Side-chain changes in a nanobody against a tetratrico peptide repeat protein

The target is a tetratrico peptide repeat group 5 domain-containing protein from Micrococcaceae.

Target sequence: MIGTLNEQIEAFWRSAKGKSSQKLREELDELLAQRPAGDAVVLFEQASLHDYLGEEAQAVEPYRAAIATGLDPEKLDEARIQLASTLRNLGETGQAVQLLQLIQASSHVYRDAQAFLALALHDAGDHQEALRVALQTLAPTLSLYGRPVHDYAKELAGTI

Starting nanobody sequence: QVQLQESGGGLVQAGGSLRLSCAASGRSVSQLTMGWFRKAPGKEREFVAAITRGVGRTYYADSVKGRFAFSRDNAKNTVYLQMNSLKPEDTAVYYCVAMLNKFARIYLEEEYEYWGQGTQVTVSS

Backbone model:
């Protein structure tokens, strides 16, 4: 029995390692033909394949288009993180920071986003803000000293 | 579809230098995370260095930091490991490695899809 498109896409990625670029493009194109070319899922998966193949520059616009077209809320934040990582690899650190800052504390990937934000801020030379974000993200996981670490991190940004 | 060919190994006195080369084919080195692992007699294979795809951030094992420098020449599709201040404990077969996955753990050998044949480095005391 053939699964849903989402299940087929998951299976495609599970089997991707070791396949040629041509094989991967052909297989993904066949799966995505089940949807209109402008569909957000199609755009996202096309971008993800560019990303997988090390074609970061070519991944950026399909990621942006998928986000602008509208992905489900959980997928949207995951796409923002993936695009931010791609932009970071291209040296576009300001854009990476801007994307990661859109992810709200209610997101299932909020701490992931904060970790990538710290990295992007560091790349951009904003080392004090990078350390603040990293320590504030770490603080809730500390056994004894979470509150003082969180408060000390605020001092790094010059705001209390 | 990616092939890696190491060269530049050999015998050197302690304190000396060598430069390893790894020529890649099938894909641009800028599209790959490239690395070096080494296998010494009686030891498990260990991470030495990596250079990430894109802008090329470099990472080093603690045992080689400050002595080894990893670089990339996109025009020649080749990466280099400059090894300075060599010590007898650097004696090993050195493997050039590559992977595509940008979220992979660069220190773990099982993450790397493509492996060269290895080149022997021997540091005499």
């Amino acid at each position: 029995m053939i699964g849903t498109l989402n299940e087929q896409i998951e299976a495609f990625w599970r089997s991707a390692k070791g396949k040629s670029s041509q094989k991967l493009r052909e297989e993904l194109d066949e799966l995505l033909a089940q949807r209109p070319a402008g569909d957000a899922v199609v755009l996202f998966e096309q971008a993800s394949l560019h990303d997988y193949l090390g074609e970061e520059a070519q991944a950026v616009e399909p990621y942006r288009a998928a986000i602008a077209t509208g992905l489900d809320p959980e997928k949207l934040d995951e796409a923002r993180i993936q695009l931010a990582s791609t932009l970071r690899n291209l040296g576009e650190t300001g854009q990476a920071v801007q994307l990661l800052q859109l992810i709200q504390a209610s997101s299932h990937v909020y701490r992931d986003a904060q970790a990538f934000l710290a990295l992007a801020l560091h790349d951009a030379g904003d080392h004090q803000e990078a350390l603040r974000v990293a320590l504030q993200t770490l603080a809730p996981t500390l056994s004894l000293y979470g509150r003082p670490v969180h408060d000390y991190a605020k001092e790094l940004a010059g705001t209390i | 579809q990616v092939q890696l060919q190491e060269s530049g190994g050999g015998l050197v006195q302690a304190g000396g230098s060598l430069r390893l080369s790894c020529a890649a084919s099938g894909r641009s080195v800028s599209q790959l995370t490239m690395g070096w692992f080494r296998k010494a007699p009686g030891k498990e294979r260990e991470f030495v260095a990596a250079i990430t795809r894109g802008v090329g951030r470099t990472y080093y094992a603690d045992s080689v930091k400050g002595r080894f420098a990893f670089s990339r020449d996109n025009a020649k599709n080749t990466v280099y490991l400059q090894m300075n201040s060599l010590k007898p404990e650097d004696t090993a077969v050195y493997y050039c490695v590559a992977m595509l996955n940008k979220f992979a753990r660069i220190y773990l050998e099982e993450e790397y899809e493509y492996w060269g044949q290895g080149t022997q480095v021997t540091v005499s005391s």

All structures and binding effects here are computed, not measured.

Trial 1 makes R27Y in CDR1 and L100F in CDR3 (numbering is sequential along each chain). Binder R27 hydrogen-bonds to target S21 and the backbone of L53, and rests against L53. Binder L100 lies against target Y52 and L53. The calculation favors the pair, and this variant becomes the parent sequence. Y27 keeps the L53 contacts but not the S21 bond, while F100 has the same partners as leucine. New hydrogen bonds also link binder K102 to target S85 and binder E110 to target K17. The rings may cover the Y52 and L53 patch more fully, though neither can be credited alone.

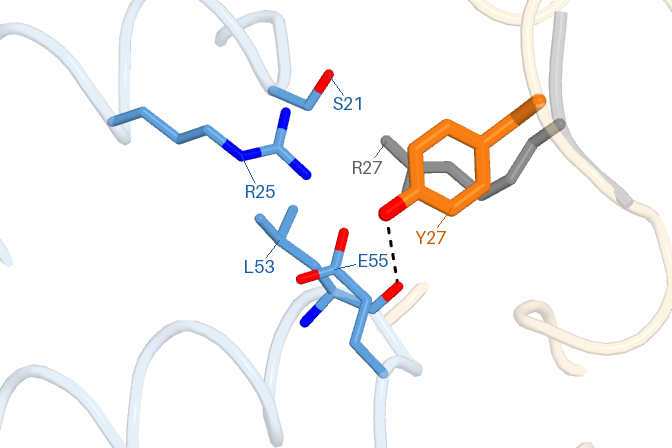
R27Y beside target S21, R25, L53 and E55, with the old side chain gray, the new one orange and target residues blue. Dashes in these pictures mark polar contacts in a single prediction; the text goes by what most predictions agree on, which may be fewer bonds.

Trial 2 combines R57Y in CDR2 with Y114W in CDR3. R57 forms a salt bridge with target D123 but sits near the positive R88, and Y114 only grazes target K19. Computed binding goes up, and both changes are kept. Y57 lies against R88 and D123 and hydrogen-bonds to D123, whereas W114 makes no lasting contact. Tyrosine probably relieves the charge repulsion while still giving the aspartate a partner.

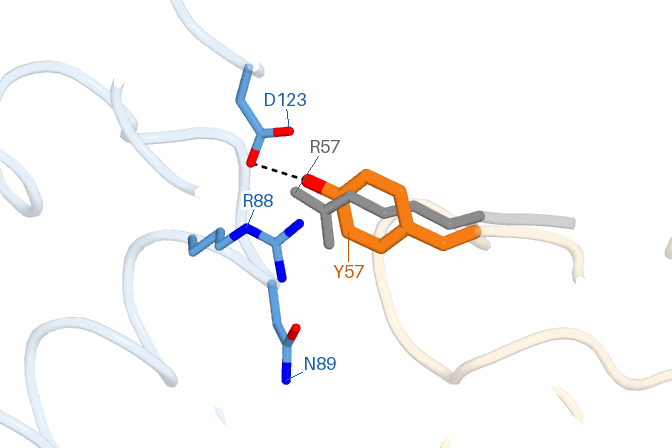
R57Y with target R88, N89 and D123.

Trial 3 changes neighbors in CDR3, K102N and F103G. K102 makes a salt bridge with target D51 and hydrogen bonds to S85 and T86, while F103 rests on target S85 and F116. The predicted effect is strongly negative, so the parent sequence stands. The variant cannot be placed reliably on the target. Asparagine is shorter than lysine and uncharged, and glycine has no side chain, so the loop plausibly loses both polar and packing contacts.

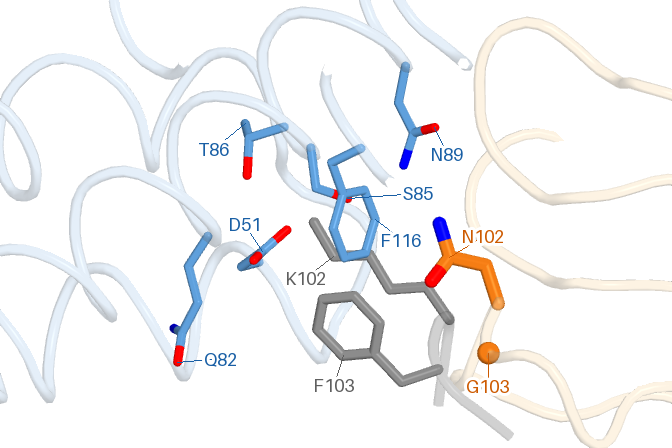
K102N and F103G overlaid on the parent's pose, near target D51, S85, T86 and F116.

Trial 4 makes T33I in CDR1 and I106L in CDR3, where neither residue touches the target consistently. The pair is predicted to stabilize the complex and is carried forward. The new side chains make no steady contact either, and binder K102 loses its packing against target D51 while keeping the salt bridge. The contacts do not explain this gain.

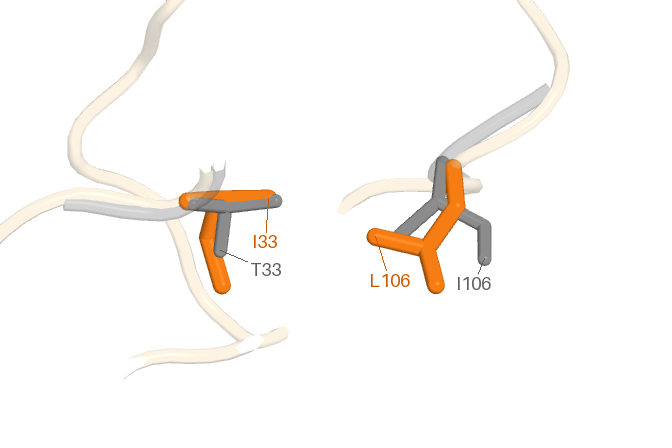
T33I and I106L, with no target residue close enough to draw.

Trial 5 pairs Y57Q with E111Y in CDR3. Y57 engages target R88 and D123, and E111 just brushes target K17. Computed binding goes down sharply, and neither change is kept. No dependable model of the complex emerges. Glutamine can hydrogen-bond but may miss the flat packing surface of tyrosine, although the new ring at binder position 111 could also be responsible.

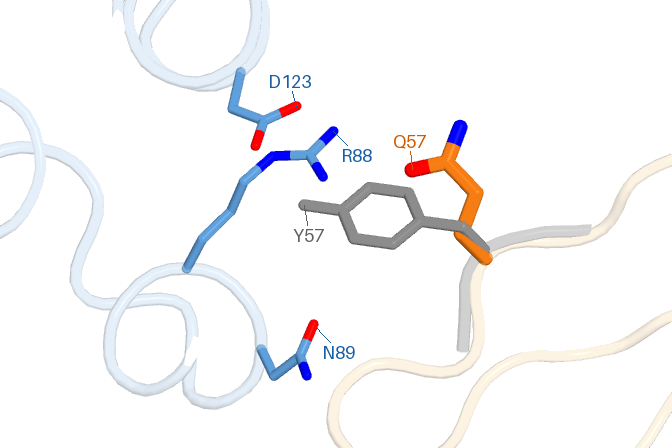
Y57Q overlaid on the parent's pose, with target R88, N89 and D123.

Trial 6 makes G54K in CDR2 and R105Y in CDR3. Binder G54 scarcely reaches target N89, and R105 has no regular partner on the target. The predicted effect is positive, and both changes enter the parent sequence. K54 lies against target E56, forms a salt bridge with it, and hydrogen-bonds to the backbone of the target's own G54. Y105 makes no steady contact, so the new charge pair is the likelier explanation, though it is not tested alone.

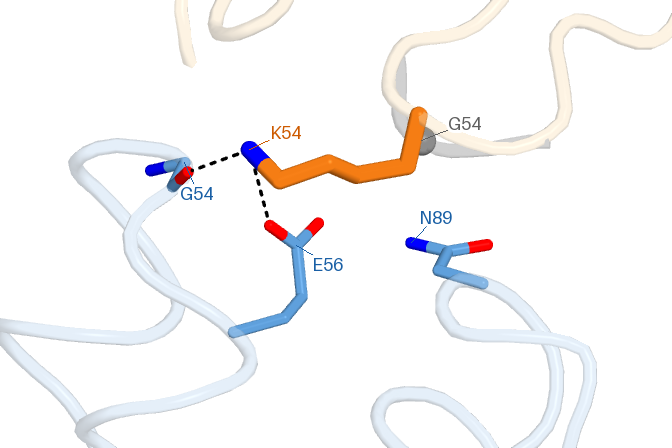
Binder G54K with target G54, E56 and N89.

Trial 7 tries K54Y and F100L. K54 pairs with target E56, and F100 covers target Y52 and L53. The calculation disfavors this variant, and it is set aside. Y54 keeps the bond to the target G54 backbone and touches target G54, E56 and N89, but cannot form a salt bridge. L100 retains both partners. Binder R53 loses its salt bridge to target D51, and framework residue Q1 loses contacts with target S20 and the S21 backbone. The missing charge, the smaller side chain at 100, or both may be to blame.

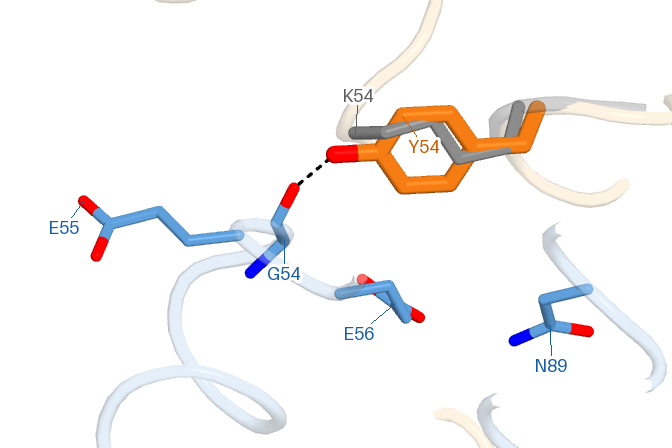
K54Y with target G54, E55, E56 and N89.

Trial 8 replaces two tyrosines, through Y27E and Y57W. Y27 contacts target L53, and Y57 spans target R88 and D123. The changes are predicted to destabilize the complex greatly and are dropped. E27 leaves L53 to hydrogen-bond with target S21, while binder Q1 loses its hold on S20 and S21. W57 still rests on R88 but loses D123. New contacts from binder Q31 to target L53 and binder W114 to target G18 apparently cannot replace what the tyrosines supply.

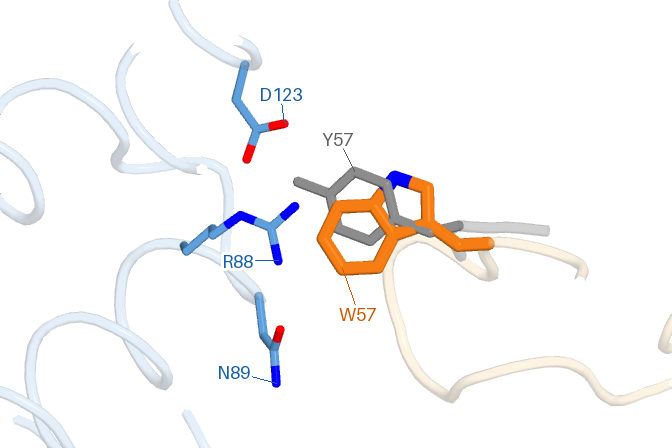
Y57W with target R88, N89 and D123.

Trial 9 makes K54L and V55T in CDR2. K54 bonds to target E56 and G54, while V55 sits against target N89 and shares a backbone-to-backbone hydrogen bond with it. Computed binding goes down, leaving the parent sequence in place. L54 and T55 still touch E56 and N89 respectively, but their salt bridge and hydrogen bonds are gone. Binder R53 and Y57 lose contacts too. This suggests that the loop needs polar links as well as a matching shape.

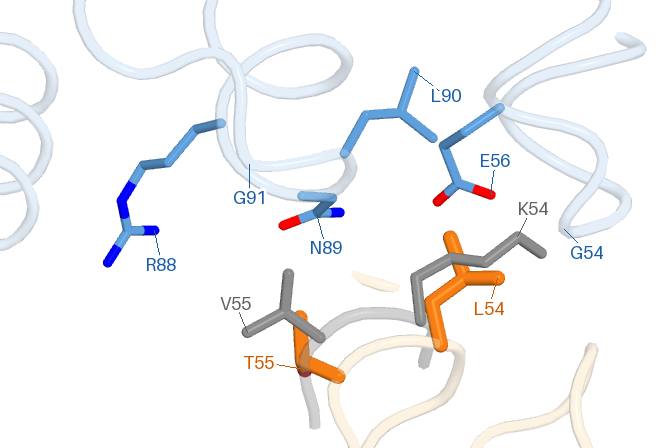
K54L and V55T near target G54, E56, R88, N89 and L90.

Trial 10 makes F100H and E113Q in CDR3. F100 lies on target Y52 and L53, and E113 rests against target K17 and hydrogen-bonds to the G18 backbone. The predicted effect is negative, and the pair is not kept. H100 retains the packing and adds a bond to the Y52 backbone. Q113 keeps K17 but loses G18, and binder Q1 loses its bonds to target S21. A more polar ring may suit the hydrophobic patch less well, and removing a negative charge beside K17 may also carry a cost.

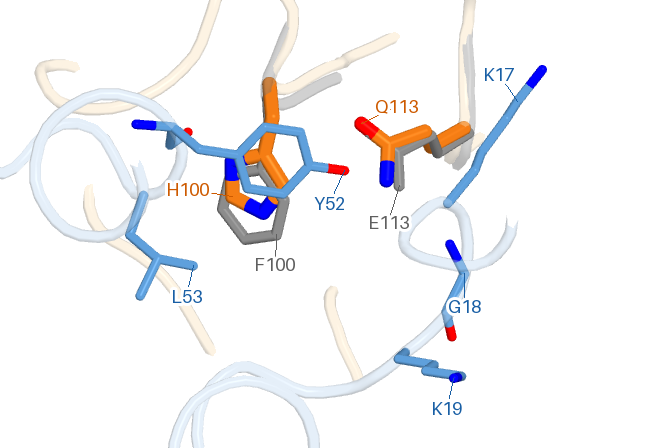
F100H and E113Q with target K17, G18, K19, Y52 and L53.

Trial 11 combines Y57S and F103Y. Y57 contacts target R88 and D123, and F103 meets target S85 and F116. This pair is disfavored by the calculation and discarded. S57 has no lasting contact, Y103 only skims target D51, Q82, S85 and F116, and binder V55 comes away from target N89. Serine is probably too short to reach its partners, and the added hydroxyl at 103 may keep that ring from settling.

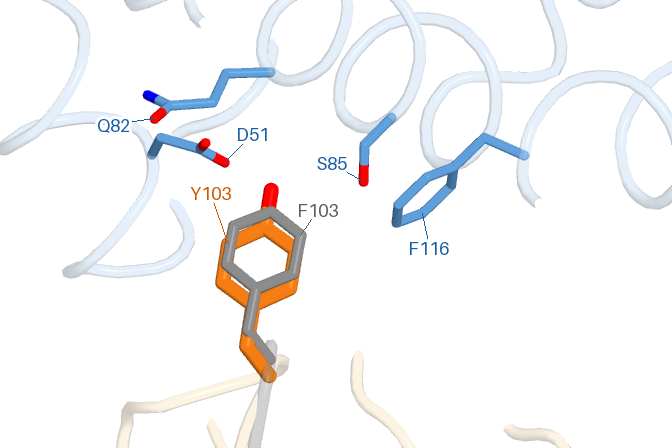
F103Y with target D51, Q82, S85 and F116.

Trial 12 makes Y27R and F100L, restoring two starting residues. Both rings touch target L53, and F100 also touches Y52. Computed binding goes down steeply, so the rings stay. R27 hydrogen-bonds to target S21 and the L53 backbone but does not pack against L53, while L100 keeps both partners. Binder Q1 loses its bonds to S21. As in trial 1, the aromatic pair seems to suit this patch, but the two contributions remain unseparated.

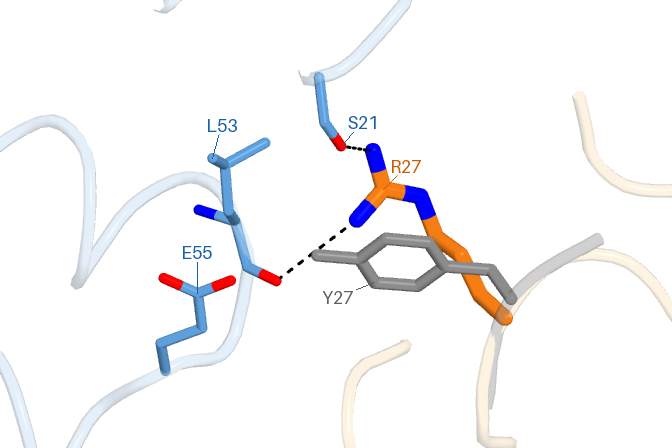
Y27R with target S21, L53 and E55.

Trial 13 joins V55T with F100V. V55 holds target N89, and F100 covers target Y52 and L53. The calculation strongly disfavors the variant, and the parent sequence is unchanged. Its placement is too uncertain to assign contacts. Short, branched valine may leave the patch poorly covered, although V55T, also present in trial 9, may share the cost.

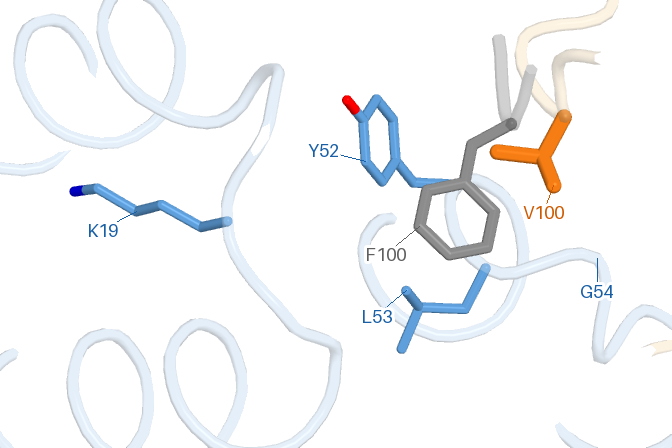
F100V near target K19, Y52, L53 and G54.

Trial 14 makes Y27I and K102H. Y27 contacts target L53, and K102 links target D51, S85 and T86. The predicted effect is large and negative, and neither change is retained. Again there is no trustworthy bound structure. Histidine is shorter than lysine and mostly neutral, so it probably cannot sustain the same network. That fits trial 3, though both trials carry a second change.

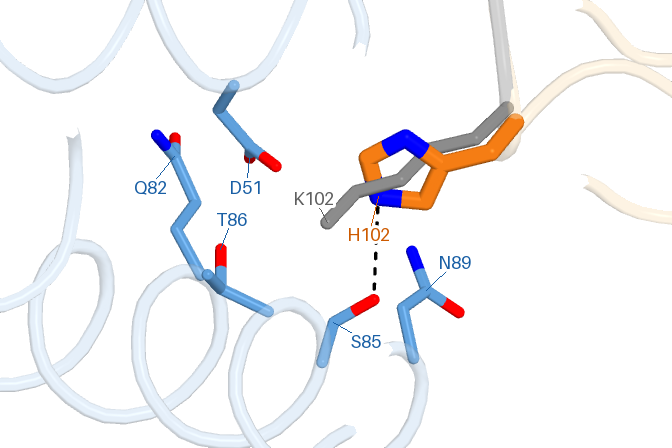
K102H near target D51, Q82, S85, T86 and N89.

Trial 15 makes Q31S in CDR1 and R53K in CDR2. Q31 touches target G54. R53 forms salt bridges with target D51 and E56, bonds to the D51 backbone, and lies against target G54 and E56. The pair is predicted to stabilize the complex and is kept. Both positions retain their packing. S31 adds a hydrogen bond to the target G54 backbone, and K53 bonds to the backbones of target D51 and Y52, without either salt bridge. The smaller side chains may fit this stretch of backbone well enough to offset that loss.

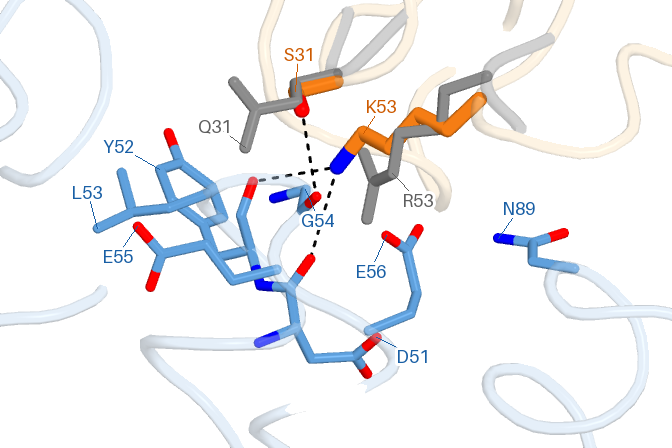
R53K and Q31S near target D51, Y52, G54 and E56.

The best design overall carries R27Y, Q31S, T33I, R53K, G54K, R57Y, L100F, R105Y, I106L and Y114W. The calculation favors it strongly over the start, and its interface is predicted with confidence.

Final sequence: QVQLQESGGGLVQAGGSLRLSCAASGYSVSSLIMGWFRKAPGKEREFVAAITKKVGYTYYADSVKGRFAFSRDNAKNTVYLQMNSLKPEDTAVYYCVAMFNKFAYLYLEEEYEWWGQGTQVTVSS

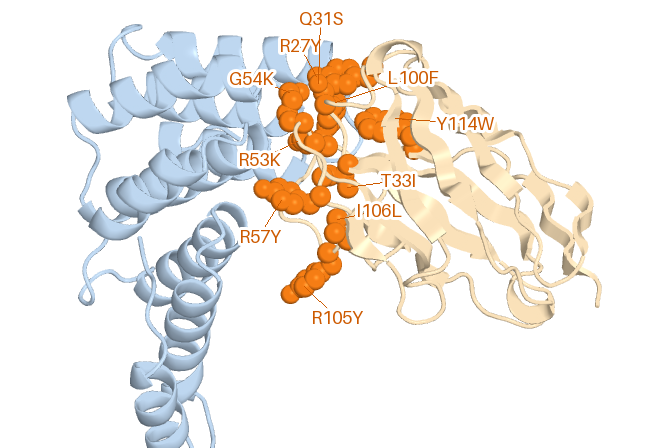
The final complex, with the target pale blue, the binder pale orange and side chains that differ from the start as orange spheres.

The predictions favor a binder that covers target Y52 and L53 with aromatic rings, here Y27 and F100. They favor lysine at binder position 102 for target D51, S85 and T86, with F103 beside it against S85. Along target D51 to E56, binder S31 and K53 supply hydrogen bonds to the backbone, and K54 supplies a positive charge for E56. Binder V55 pairs with the backbone of target N89, and Y57 offers a ring to target R88 and a hydrogen bond to D123. Binder Q1, E110 and E113 hold the target stretch from K17 to S21.

Because the changes come in pairs, the cautions are inferences. On the binder, the predictions disfavor charged residues at 27, smaller or more polar side chains at 100, loss of the lysine at 54 or 102, threonine at 55, and glycine or tyrosine at 103. At 57 they disfavor a positive charge beside target R88, as well as replacements that give up tyrosine's combination of packing and hydrogen bonding.